Fitting a helical minibinder to the charged face of EspC

A long helix studded with charges poses an awkward chemical problem for a binder. Its acidic and basic side chains are already well solvated, so pairing with them must repay the cost of displacing water, and only a few nonpolar groups lie between them. The target here, the excreted virulence factor EspC (Type VII ESX diderm) from Actinomycetes, presents such a surface.

The target sequence is: MGSSPQHPLESVHRARDALQQATTAQAHADPARQDLPAYGSALLGTLSALGGLTRVLADQLEQIDRERVRREALRDHPHEAVEHAIEHLNNLRRVLNMAVADAENYWSTVEHFWADTESPPEDRD

The starting design, a minibinder of 92 residues, is: IEELKREIERLTRQREATNAVAVVTQREIVDVAGEIERAEEAGDEEGARRFERRFRELKREARALDDEADRLLARLLELGAELRAAQRRAAA

The predicted pose of the binder on its target:
């Protein structure tokens, strides 16, 4: 009767954990020059994937049985409640899409950092 | 390169304006969903049908706004890639 071993939500939790680990690791690292544009690409992809997930969840909420929500959740106004949840997911997706555009702008900005010098200096010691 | 940056700025403002309308439209959808339920509770079948038509209109409008915002975002990403390519050519 327990949950399936590979429920899609578990994948989302692993992604969160991986990002937290990357944050900690990067905080203790000396950034490499090539990391700046690589993080632009990686951030854009991560935010885009999250936006895709919110779209799927909103689409699934659109199809929910609203009478079942009333009966099982003891809600007198399930139609409004479901639309309110959809509103929040759609607004979240709109914010994520704005963040994707910001990641693109960051990527384009940092892509140019070392163009004039061909090779930024490597500093050790 | 400056032409690409100006177009990116223009489309960014257009997308932000589209999103602002979509936010308001989505709030109206929630309000109308509540009006449908209240009309049904009151036995006002004609009112409920009127609100249901408004609800469908607002849903179509919100989808169109989101489709436009998605199209603008896709265009912005294309222009970003063009900007990066142009910057690489200028550096070569």

All structures here are computed, and every statement about binding is a prediction drawn from a modeled interface rather than a measurement.

The binder lays two helices along the site. The first runs past the target's Arg94, Asn90, Glu87 and Glu83 to His79 and the loop residue His77. The second returns from Glu83 past Arg93, Val100 and Glu104 to Ala115. Each variant is compared with the working design, the best so far, which is initially the starting sequence.

The edit E37K, in the binder's first helix, is predicted to impair binding. The original Glu37 rests against the target's His77 and His79 and hydrogen bonds to the backbone of His79 and Glu80, despite lying near the negative side chain of Glu80. Lysine would remove that repulsion, but it cannot accept hydrogen bonds. The model finds no reliable placement for this variant, so its contacts cannot be described, and Glu37 stays.

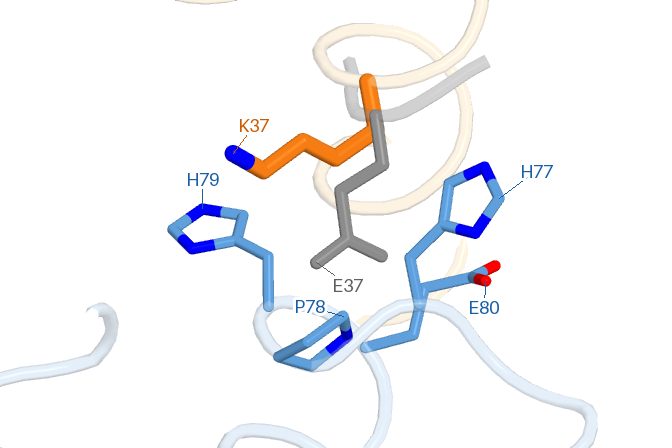
The E37K edit beside target His77, Pro78, His79 and Glu80, with the old side chain in gray, the new one in orange and target residues in blue. Only one of the repeated predictions is pictured each time, with dashes for its possible hydrogen bonds; the text goes by what most predictions agree on, which may be fewer bonds.

With E37R, the binder is predicted to bind more weakly. Arginine forms a salt bridge with the target's Glu80 and both touches and hydrogen bonds to His77, but it gives up the backbone hydrogen bonds and the contact with His79. Elsewhere, binder Asn19 gains contact with target Arg94, while binder Gln26 loses its hydrogen bond to that arginine and binder Ala33 loses contact with target His79 and Glu83. The new charge pair apparently does not repay these losses, and the edit is dropped.

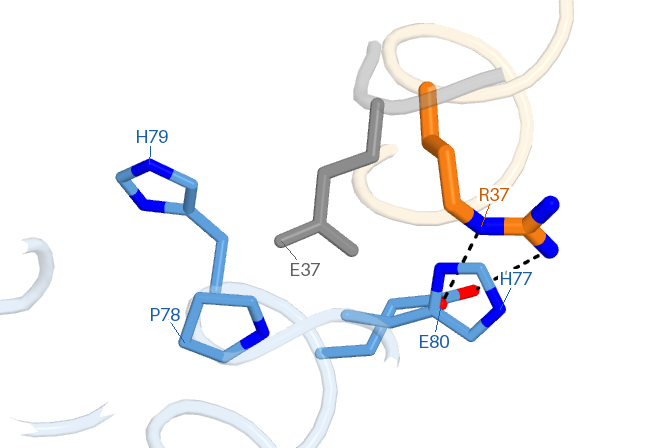
The E37R edit with target His77, Pro78, His79 and Glu80.

E37D is predicted to improve binding and enters the working design. Aspartate retains the contacts of glutamate, including the backbone hydrogen bonds, and is still close to the like charge of Glu80. The target's His79 and Glu80 lie in the first turn of a helix, where backbone NH groups lack partners and the helix dipole favors negative charge. This would explain why both acids fare better than both bases. Aspartate's advantage may come from its lower flexibility, though the contacts do not show it: the only change is that binder Phe55 stops touching target His79.

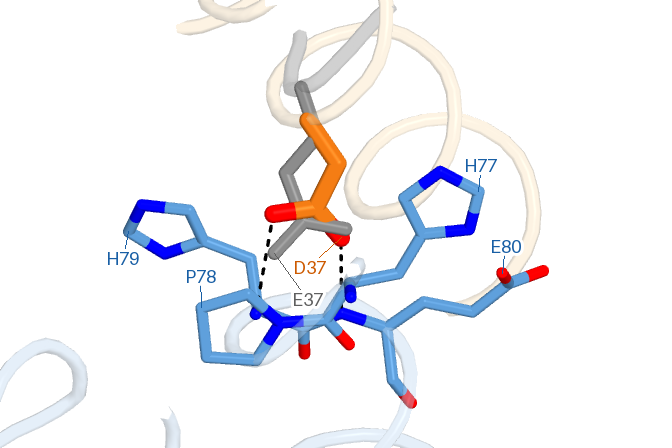
The E37D edit with target His77, Pro78, His79 and Glu80.

Q26D, nearer the middle of the first helix, is predicted to be helpful and is carried forward. Gln26 lies against the target's Glu87 and hydrogen bonds to Asn90 and Arg94. Aspartate gives up the Glu87 contact, keeps the bond to Asn90 and makes a salt bridge with Arg94, against which binder Asn19 now also packs. The gain plausibly comes from giving the arginine a charged partner while still satisfying the neighboring asparagine.

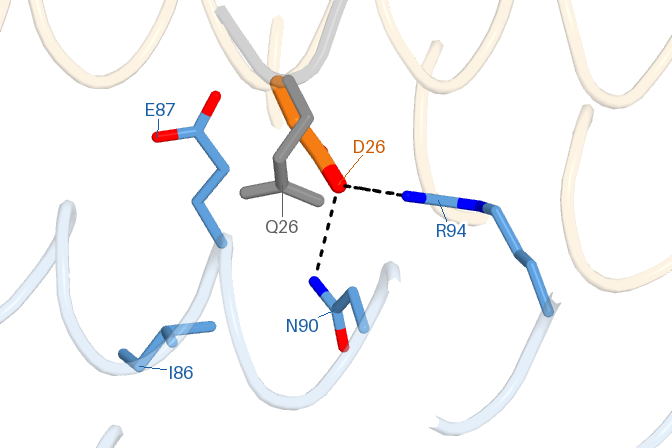
The Q26D edit with target Ile86, Glu87, Asn90 and Arg94.

E41S leaves predicted binding about the same. The binder's Glu41 hydrogen bonds to His77 in the target's loop, whereas the short serine makes no lasting contact with the target. A bond at the edge of the site, where water can compete, seems to be worth little. The working design keeps Glu41.

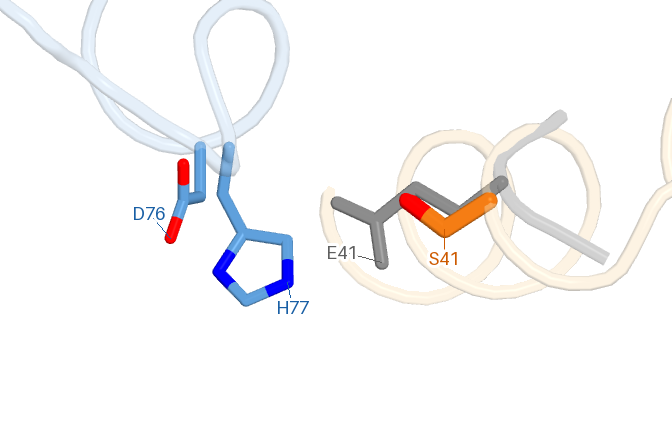
The E41S edit with target Asp76 and His77.

R15M makes the design more likely to bind, by the model, and is retained. Arg15, in the first helix, only grazes the target's Asn97 and Met98, while methionine settles against both. Further contacts appear between binder Glu16 and target Met98, binder Ala22 and target Arg94, and binder Leu76 and target Ala101. A flexible nonpolar side chain is cheaper to bury than a charged one, which probably lets both helices sit more closely on this uncharged patch.

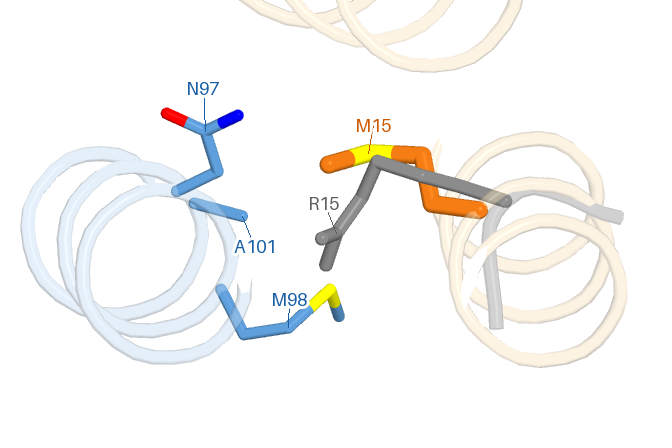
The R15M edit with target Asn97, Met98 and Ala101.

At the next position, E16A is predicted to be harmless but brings no gain. The binder's Glu16 lies against the target's Met98, which alanine scarcely reaches. That contact therefore appears dispensable, and the edit is not adopted.

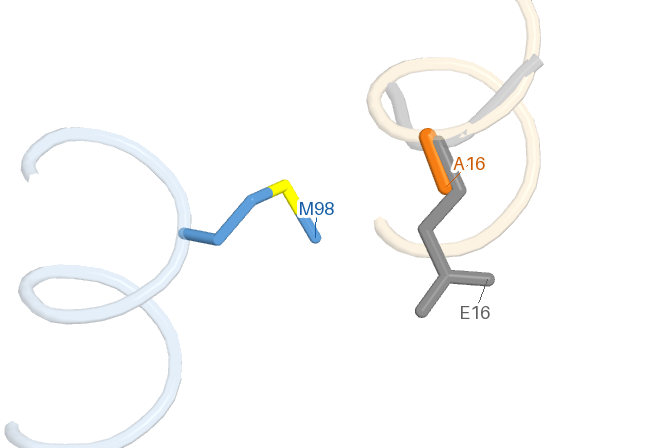
The E16A edit with target Met98.

F55H, in the second helix, scores level with the working design. Phe55 rests on the target's Glu83, and histidine exchanges this packing for a hydrogen bond to the same residue. A polar ring suits a carboxylate but is also costlier to remove from water, so the two effects may cancel. Phe55 remains.

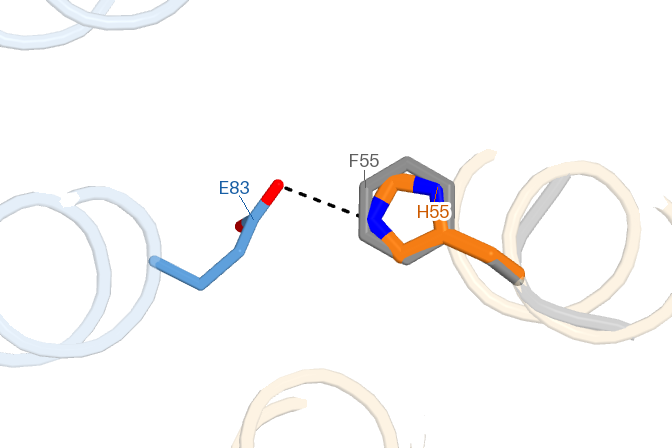
The F55H edit with target Glu83.

D26E has no appreciable effect on predicted binding. Like aspartate, glutamate hydrogen bonds to the target's Asn90 and forms a salt bridge with Arg94, and its extra length adds packing on Glu87 and Asn90. Meanwhile, target Arg93 switches its salt bridge from binder Asp70 to Asp66. Since either acid serves, and aspartate outperforms glutamine, charge seems to matter more here than length. Asp26 is kept.

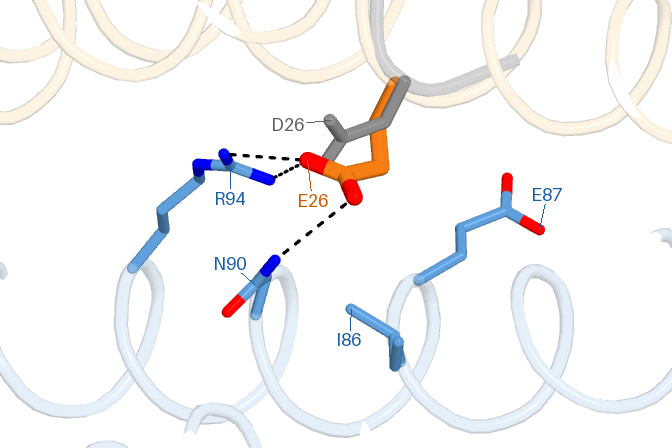
The D26E edit with target Ile86, Glu87, Asn90 and Arg94.

For L77V, the prediction is essentially unchanged. Leu77, in the second helix, lies against the target's Val100 and Glu104, and the shorter valine makes only glancing contact with them. The salt bridge from binder Asp70 to target Arg55 also disappears. The contacts do not explain why these losses cost so little, and the working design retains leucine.

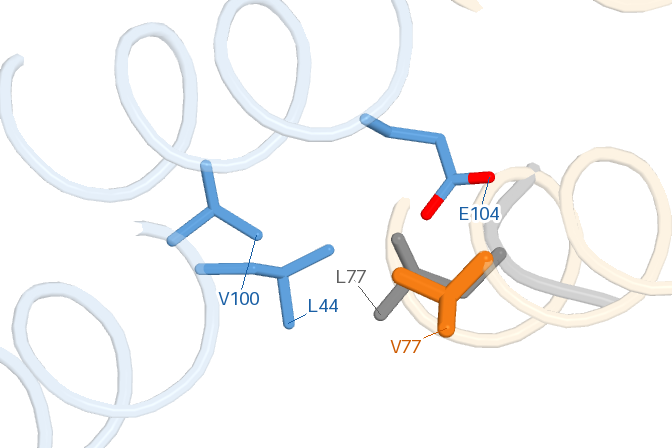
The L77V edit with target Leu44, Val100 and Glu104.

E16Q scores neither clearly above nor clearly below the working design. Glutamine has nearly the shape of glutamate and rests on the target's Met98 in the same way. The negative charge thus seems unimportant, as expected beside a neutral partner, and the edit is set aside.

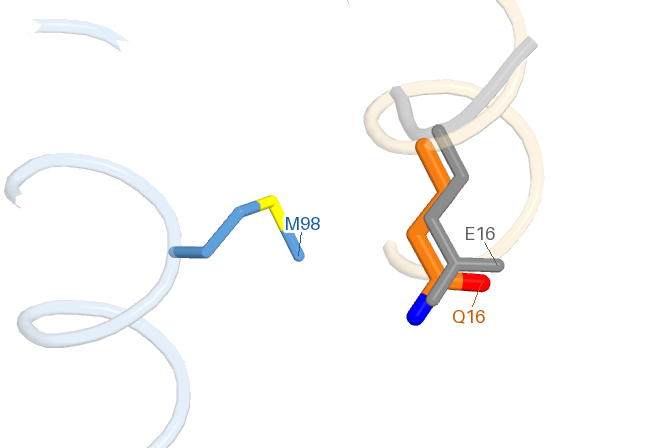
The E16Q edit with target Met98.

E40H is predicted to be neutral for binding. Glu40, toward the end of the first helix, hydrogen bonds to the target's His79, whereas a histidine in its place hardly meets that residue. As at position 41, a peripheral bond to a histidine can apparently be spared. Glu40 stays in place.

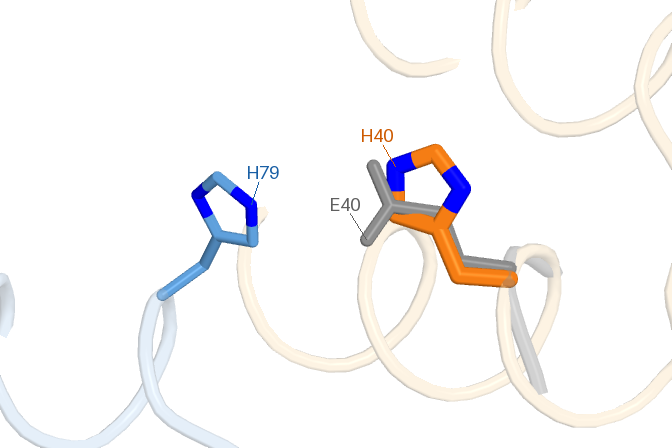
The E40H edit with target His79.

With E16D, the design is about as likely to bind as before, by the model. Aspartate keeps the charge of Glu16 but only brushes the target's Met98. Taken with alanine and glutamine, this suggests that neither reach nor charge matters much at this position. The working design is unchanged.

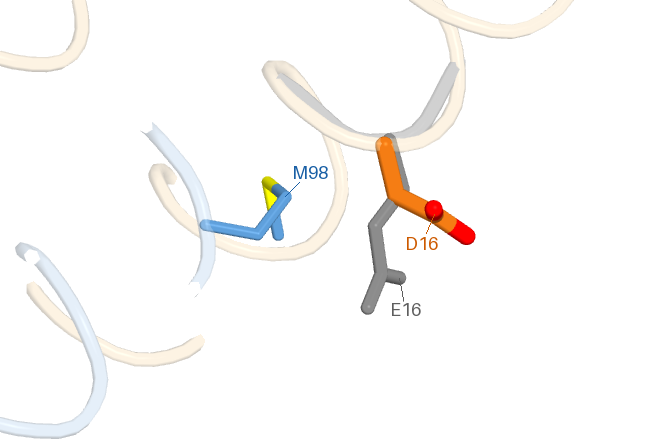
The E16D edit with target Met98.

F55Y is predicted neither to improve nor to impair binding. Tyrosine preserves the packing of phenylalanine on the target's Glu83 and adds a hydrogen bond to it, while binder Glu40 comes near the like charge of target Glu67. That repulsion could offset the new bond, but histidine also bonds to Glu83 without benefit, so the simpler inference is that such a bond adds little. The edit is not kept.

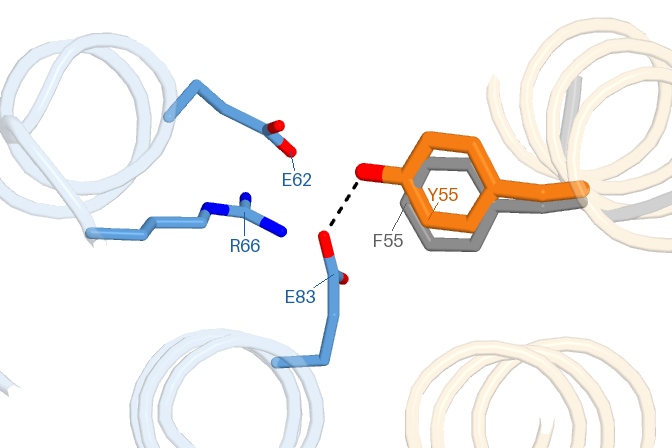
The F55Y edit with target Glu62, Arg66 and Glu83.

A22I is predicted to be harmful. Both alanine and isoleucine at this first-helix position touch the target's Arg94, so the larger residue finds no new partner. Binder Asp66 gains a salt bridge with target Arg93, but binder Met15 loses contact with target Asn97, and binder Asp26 loses its hydrogen bond to target Asn90. These losses fall on either side of position 22, suggesting that the branched side chain props the helix away from the target. Ala22 is retained.

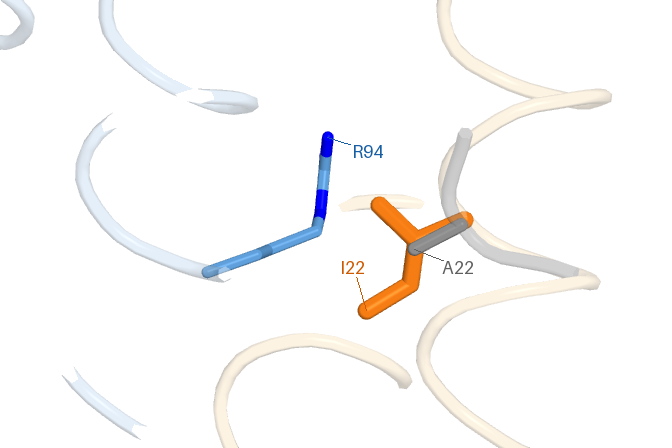
The A22I edit with target Arg94.

A91I, at the tip of the second helix, makes no real difference to predicted binding. Isoleucine touches the target's Ala115 just as alanine does, with no further contact. There is presumably room for bulk at this end of the site but little for it to bury, and the edit is left out.

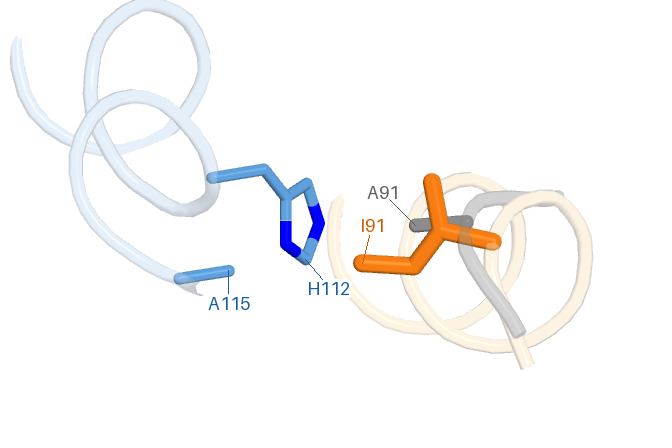
The A91I edit with target His112 and Ala115.

The best design overall is R15M+Q26D+E37D. It scores far above the starting design, and its interface is predicted with confidence.

Its sequence is: IEELKREIERLTRQMEATNAVAVVTDREIVDVAGEIDRAEEAGDEEGARRFERRFRELKREARALDDEADRLLARLLELGAELRAAQRRAAA

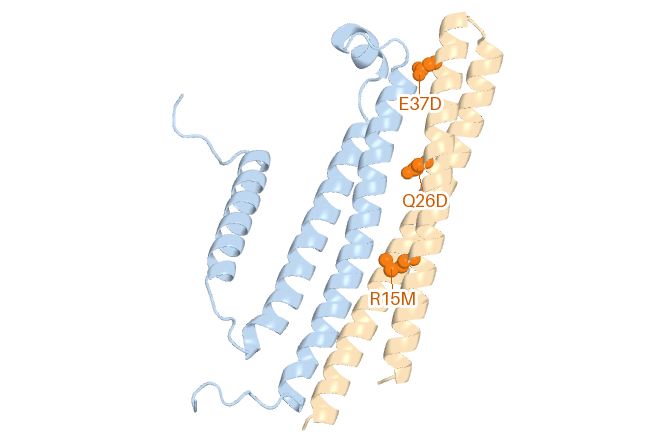
The final complex, with the target in pale blue, the binder in pale orange and the side chains that differ from the start as orange spheres.

The predictions favor specific chemistry along the binder's first helix. Position 37 calls for an acid, preferably aspartate, to meet the backbone of target His79 and Glu80. Position 26 takes either acid to engage target Asn90 and Arg94. Position 15 favors nonpolar methionine over arginine against target Asn97 and Met98, and position 22 is best left small beside Arg94.

The modeled interface also rests on positions that were not varied. Binder Ile29, Val30, Ala33 and Ile36 cover the target from His79 to Glu87, and binder Leu73 and Leu76 cover the region around Ala101. Binder Asp66 and Asp70 pair with target arginines, while binder Arg27, Lys59, Arg84 and Arg88 pair with target glutamates. Positions 16, 40, 41, 55, 77 and 91 tolerate the edits tried without gaining from them. The predictions argue against bulk at position 22 and against a basic residue at position 37, where the target's exposed backbone appears to matter more than the charge of its Glu80.